# A helical minibinder against ribosomal protein uL6

We started with a 72-residue minibinder that laid its second and third helices against large ribosomal subunit protein uL6 from Bacillota. All the structures and binding effects here were computed, and none was tested experimentally.

Target: MSRIGFKPVVLPEGVSVEIGESVVTVKGPKGELSVAYPSTVSVEVKDGKELVCHRKDEEIRTLEMHGTVRANIANAVKGVHEGFVKELEISGIGYRCEMRGTSLVLHVGFSHEVVVAPLDGVKITAKDETHIAVEGIDKQKVGQTAALIHDTKRPEPYGGKGIKYKGEVIIRKEGKRAAATSKK

Starting binder: GEAEEEFKRRFREELEEPGRTLTEIQESFIAEVQELPPEISSALLLRFNKAMIAVHRGELPLEDVFEAVFGQ

Throughout, residues numbered 100 or higher are the target's, and the rest are the binder's. Helix 2 followed the target from His112 to Ala117, with Glu27 reaching over to Arg100. Helix 3 rested on Leu148, with His56 and Arg57 both meeting Phe110.

## 1. Positions 50 and 57

The first mutant had asparagine in place of Lys50, which grazed Leu148, and lysine in place of Arg57, which touched Phe110 and hydrogen-bonded to the Asp151 backbone. The predicted effect on binding was unfavorable. No reliable pose emerged, so the contacts could not tell us why.

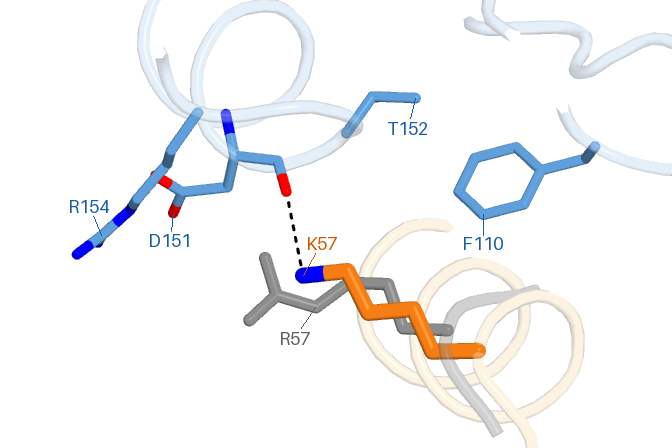
Lysine (new, orange) in place of Arg57 (old, gray), with target Phe110, Asp151 and Arg154 in blue. Only one of the repeated predictions is pictured each time, with dashes for its possible hydrogen bonds; the discussion ignores those that don't recur across predictions.

## 2. Positions 27, 45 and 57

Next came asparagine in place of both Glu27 and Leu45, and methionine in place of Arg57. Their partners had included Arg100, Ala117 and Phe110, respectively. In the model, this looked like a worse binder than the running best. Its placement was uncertain, though giving up a salt bridge may have hurt.

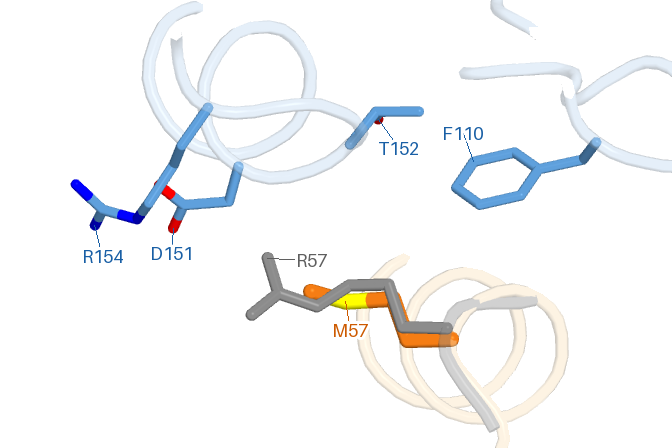
Methionine in place of Arg57, beside target Phe110, Asp151 and Arg154.

## 3. Positions 42 and 49

This mutant put glutamine in place of Ser42, loosely adjoining Asp120, and aspartate in place of Asn49, which bonded to the Ala117 backbone and touched Leu148. Computed against the running best, binding was far worse. There was no convincing pose. Possibly aspartate, a charged side chain unable to donate hydrogen bonds, suited that greasy spot poorly.

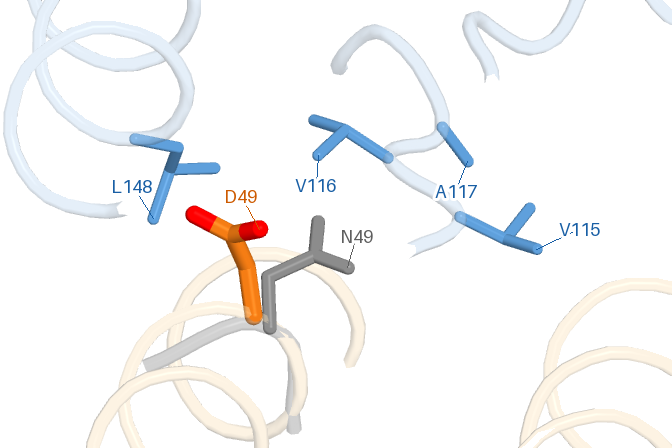
Aspartate in place of Asn49, overlaid on the earlier pose near target Ala117 and Leu148.

## 4. Positions 23 and 45

Here we had histidine in place of Thr23, which touched Glu113, and glutamate in place of Leu45, which touched Ala117. The expected effect on binding was strongly unfavorable. The binder could not be placed reliably; burying a charge against alanine was one plausible cost.

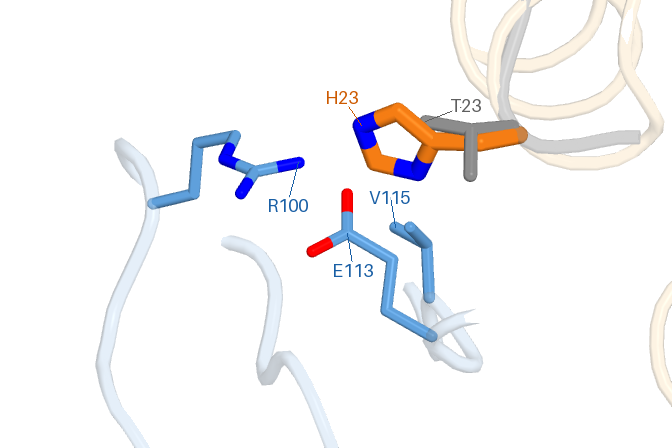
Histidine in place of Thr23, overlaid on the earlier pose near target Arg100 and Glu113.

## 5. Positions 22, 23 and 56

Glutamine in place of Leu22, proline in place of Thr23 and leucine in place of His56 changed three residues facing the stretch from Phe110 to Val114. This variant was modeled as a worse binder than the running best. Without a trustworthy pose, the cause stayed open.

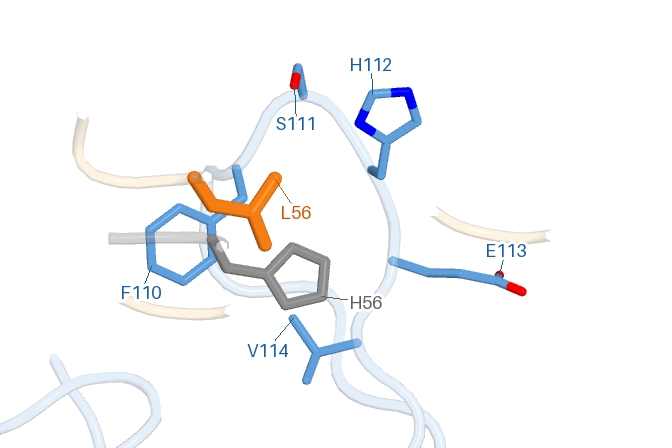
Leucine in place of His56, with target Phe110, His112 and Val114.

## 6. Positions 10 and 42

Lysine in place of Arg10, which had no lasting target contact, came with aspartate in place of Ser42, which brushed Leu119, Asp120 and Lys141. Computed binding was far better, and this became the running best.

Asp42 settled against Leu119 and Asp120, bonded to the latter's backbone and formed a salt bridge with Lys141. Pro38 also reached Asp120, although Asn49 lost its backbone bond and Ile53 left Leu148. Lys10 stayed off the interface, so gripping this loop was the likelier explanation, but neither mutation was tested alone.

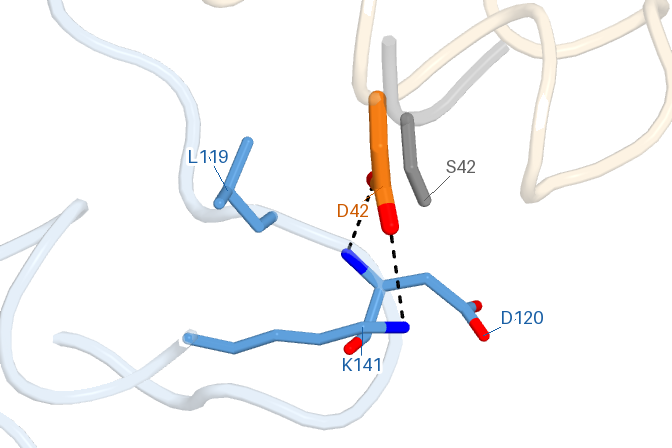
Aspartate in place of Ser42, with target Leu119, Asp120 and Lys141.

## 7. Positions 22, 49 and 66

Now we had isoleucine in place of Leu22, which touched His112, glutamine in place of Asn49, which touched Leu148, and tyrosine in place of Phe66, outside the interface. The predicted effect on binding was favorable, and all three were carried forward.

Ile22 kept His112, Tyr66 found no partner, and Ile53 regained Leu148. Gln49 lay against Ala117 and Leu148 and restored the bond to the Ala117 backbone, so its extra reach may have helped.

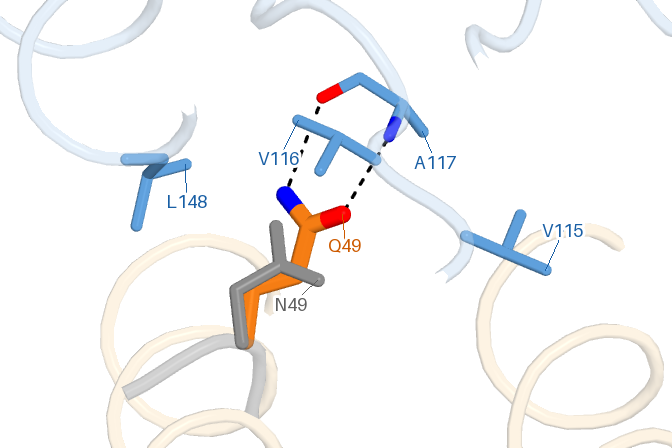
Glutamine in place of Asn49, with target Ala117 and Leu148.

## 8. Positions 26, 38 and 53

This mutant carried aspartate in place of Gln26, glycine in place of Pro38 and valine in place of Ile53. Gln26 had bonded to the Val115 backbone, Pro38 had met Asp120, and Ile53 had covered Leu148 and Thr152. In the model, it looked like a much worse binder than the running best.

Asp26 touched Val115 without bonding, Gly38 lost contact, and Val53 shifted to Asp151. Shortening three side chains probably loosened the fit.

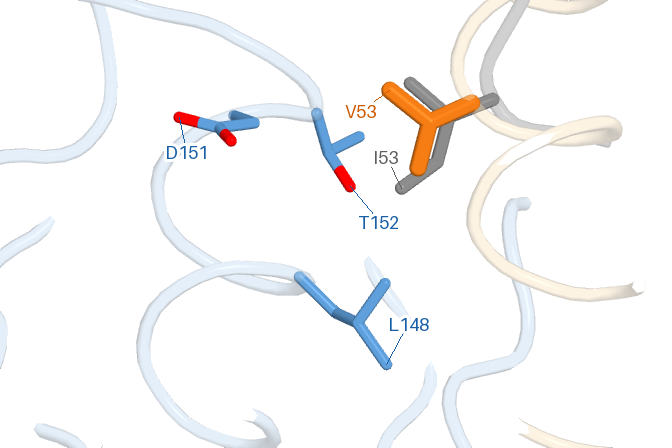
Valine in place of Ile53, with target Leu148, Asp151 and Thr152.

## 9. Positions 23, 45 and 56

Arginine in place of Thr23, which skimmed Arg100 and Glu113, joined isoleucine in place of Leu45, on Ala117 and Leu119, and serine in place of His56, on Phe110 and Val114. Computed binding fell below the running best.

Arg23 paired with Glu113 but approached the like-charged Arg100. Ile45 kept its partners, Ser56 bonded to His112 but left Val114, and Gln49 lost Ala117. These costs apparently outweighed the new salt bridge.

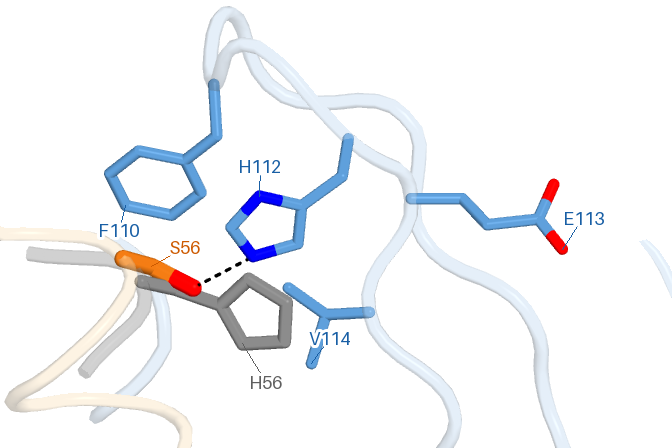
Serine in place of His56, with target Phe110, His112 and Val114.

## 10. Positions 27 and 45

Then came aspartate in place of Glu27, the partner of Arg100, and tyrosine in place of Leu45, which rested on Ala117 and Leu119. The expected effect on binding was very unfavorable.

The shorter acid lost the salt bridge. Tyr45 bonded to the Ala117 backbone while Gln49 switched to that of Val115, suggesting that the bulky ring displaced its neighbor.

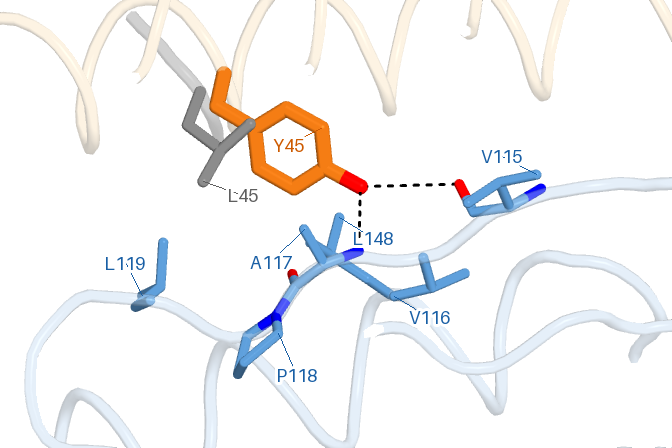
Tyrosine in place of Leu45, with target Val115, Ala117 and Leu119.

## 11. Positions 42 and 57

This mutant had glutamine in place of Asp42, which held Asp120 and Lys141, and tyrosine in place of Arg57, which held Phe110 and Asp151. It was modeled as a better binder and became the running best.

Gln42 gave up the salt bridge but bonded to both backbone and side chain of Asp120. Tyr57 lay against Phe110 and bonded to the backbones of Thr152 and Arg154. Each mutation also removed a charge beside a like one, Asp120 or Arg154, so either could have helped.

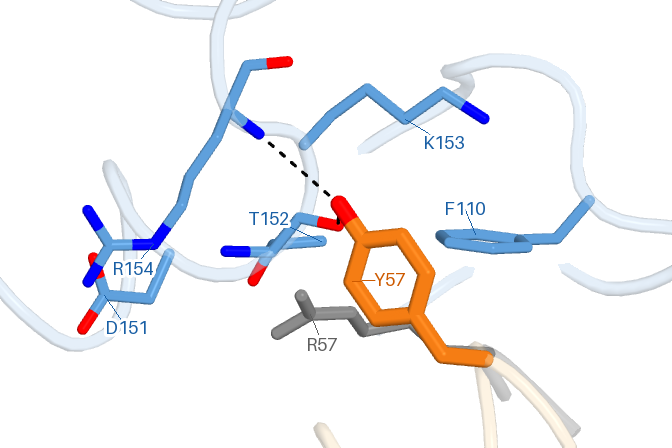
Tyrosine in place of Arg57, with target Phe110, Thr152 and Arg154.

## 12. Positions 27 and 30

Arginine in place of Glu27, still paired with Arg100, accompanied proline in place of Ile30, which covered Val115 and Ala117. Computed binding dropped far below the running best. No dependable pose was found; repulsion from Arg100 and a proline-disrupted helix were both plausible causes.

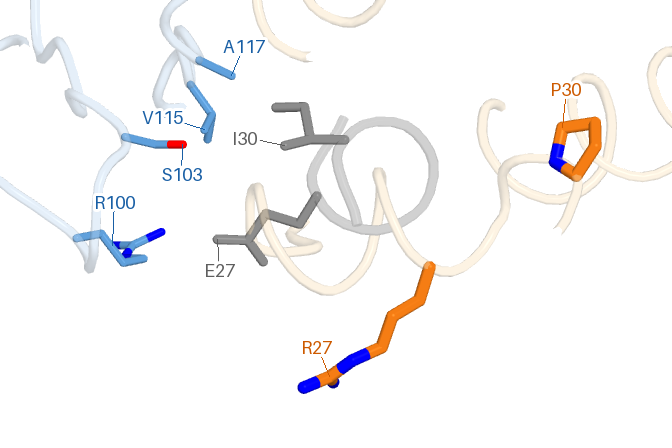
Arginine in place of Glu27 and proline in place of Ile30, overlaid on the earlier pose near target Arg100 and Val115.

## 13. Positions 26 and 45

Here threonine stood in place of Gln26, which bonded to the Glu113 and Val115 backbones, and isoleucine in place of Leu45, on Ala117. The predicted effect on binding was unfavorable. Thr26 only grazed Val115, and Ile45 only grazed Leu119. Threonine was probably too short to make those bonds.

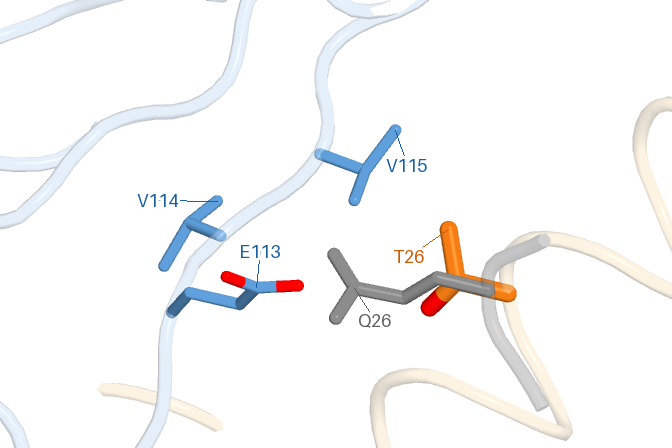
Threonine in place of Gln26, with target Glu113 and Val115.

## 14. Positions 56 and 57

Tyrosine in place of His56 and arginine in place of Tyr57 changed both neighbors of Phe110. His56 had also bonded to His112, and Tyr57 to Thr152 and Arg154. In the model, this looked like a weaker binder than the running best.

Tyr56 touched His112 without bonding, while Arg57 left Phe110 and bonded to the Asp151 backbone near the positive Arg154. Either change might have been responsible.

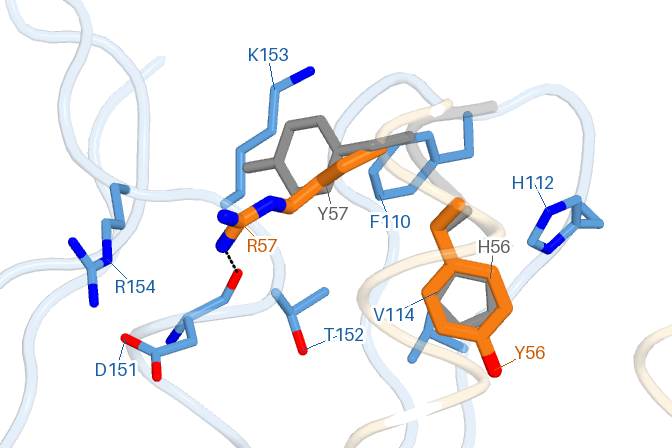
Tyrosine in place of His56 and arginine in place of Tyr57, with target Phe110, His112 and Arg154.

## 15. Positions 53 and 57

Arginine in place of Tyr57 appeared again, now with leucine in place of Ile53, which touched Leu148 and Asp151. Computed binding was about level, and the running best stayed.

Leu53 met Asp151 and Thr152, and Arg57 bonded to the Asp151 backbone without crowding Arg154. Perhaps leucine compensated, or perhaps the previous mutant had suffered mainly at position 56.

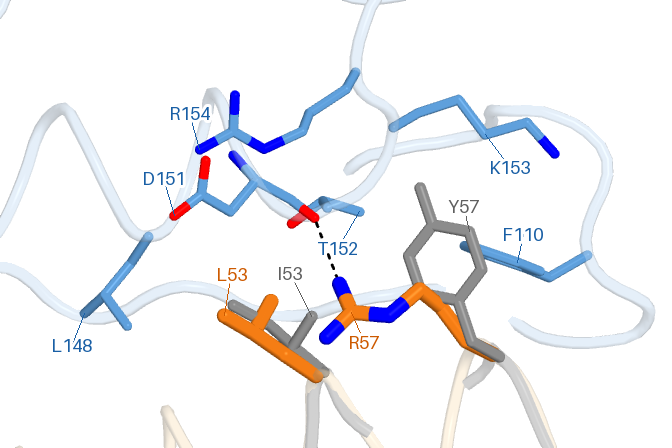
Leucine in place of Ile53 and arginine in place of Tyr57, with target Asp151 and Thr152.

## 16. Positions 42 and 46

Next we had arginine in place of Gln42, bonded to Asp120, and asparagine in place of Leu46, which covered Gln144 and Leu148. The expected effect on binding was unfavorable. Arg42 lost the hydrogen bonds and approached the positive Lys141, while Asn46 made only glancing contacts. Both changes may have contributed.

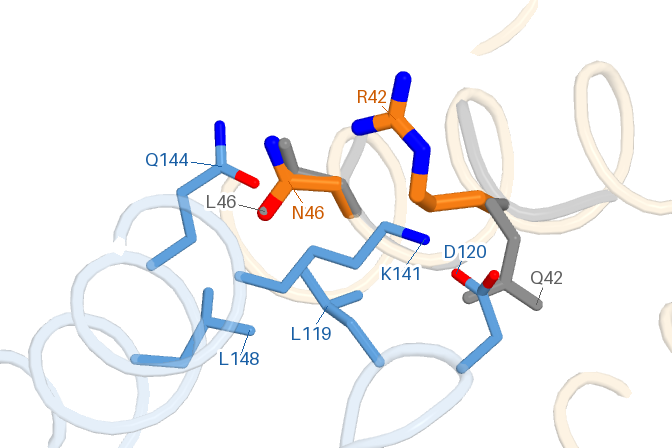
Arginine in place of Gln42 and asparagine in place of Leu46, with target Asp120, Lys141 and Leu148.

## 17. Positions 45 and 46

This mutant put isoleucine in place of Leu45, on Ala117, and lysine in place of Leu46, on Gln144 and Leu148. It was modeled as a far worse binder than the running best. Both residues traded their partners for Leu119, which Ile45 scarcely reached, and Ile53 left Leu148. Lost hydrophobic packing was the likely cost.

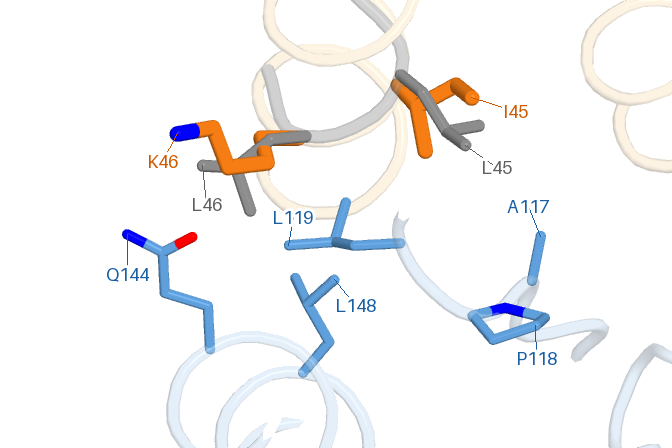
Isoleucine in place of Leu45 and lysine in place of Leu46, with target Ala117, Leu119 and Leu148.

## What this target wanted

The best design overall was mutant 11, predicted to bind far better than the start. It carried Lys10, Ile22, Gln42, Gln49, Tyr57 and Tyr66.

Final binder: GEAEEEFKRKFREELEEPGRTITEIQESFIAEVQELPPEISQALLLRFQKAMIAVHYGELPLEDVYEAVFGQ

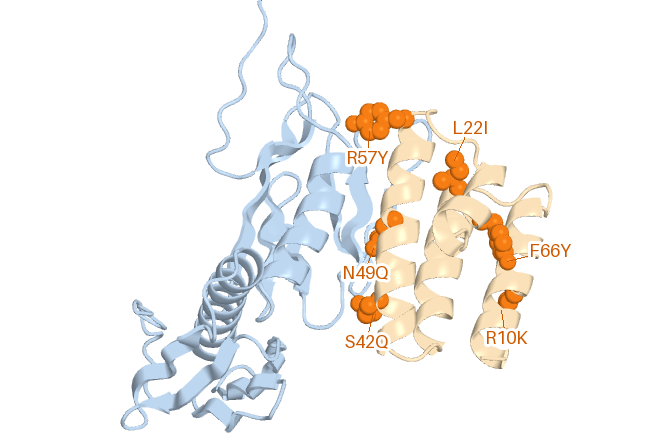
The final complex, with the target pale blue, the binder pale orange and side chains changed from the start as orange spheres.

Because mutations always came in groups, the lessons for single positions were inferences. The predictions favored polar side chains that reached the target's backbone: glutamine at 26 for Glu113 and Val115, glutamine at 49 for Ala117, and glutamine or aspartate at 42 for Asp120.

Among these, they favored aliphatic packing on Val115, Ala117 and Leu148, supplied by Ile30, Leu45, Leu46 and Ile53. Glutamate at 27 was long enough to pair with Arg100. Histidine at 56 and tyrosine at 57 combined packing on Phe110 with hydrogen bonds, although Arg57 did about as well alongside Leu53.

The predictions went against designs that shortened 26 or 27, put polar or charged residues at 45 or 46, introduced proline into helix 2, or aimed a positive charge at Arg100 or Lys141.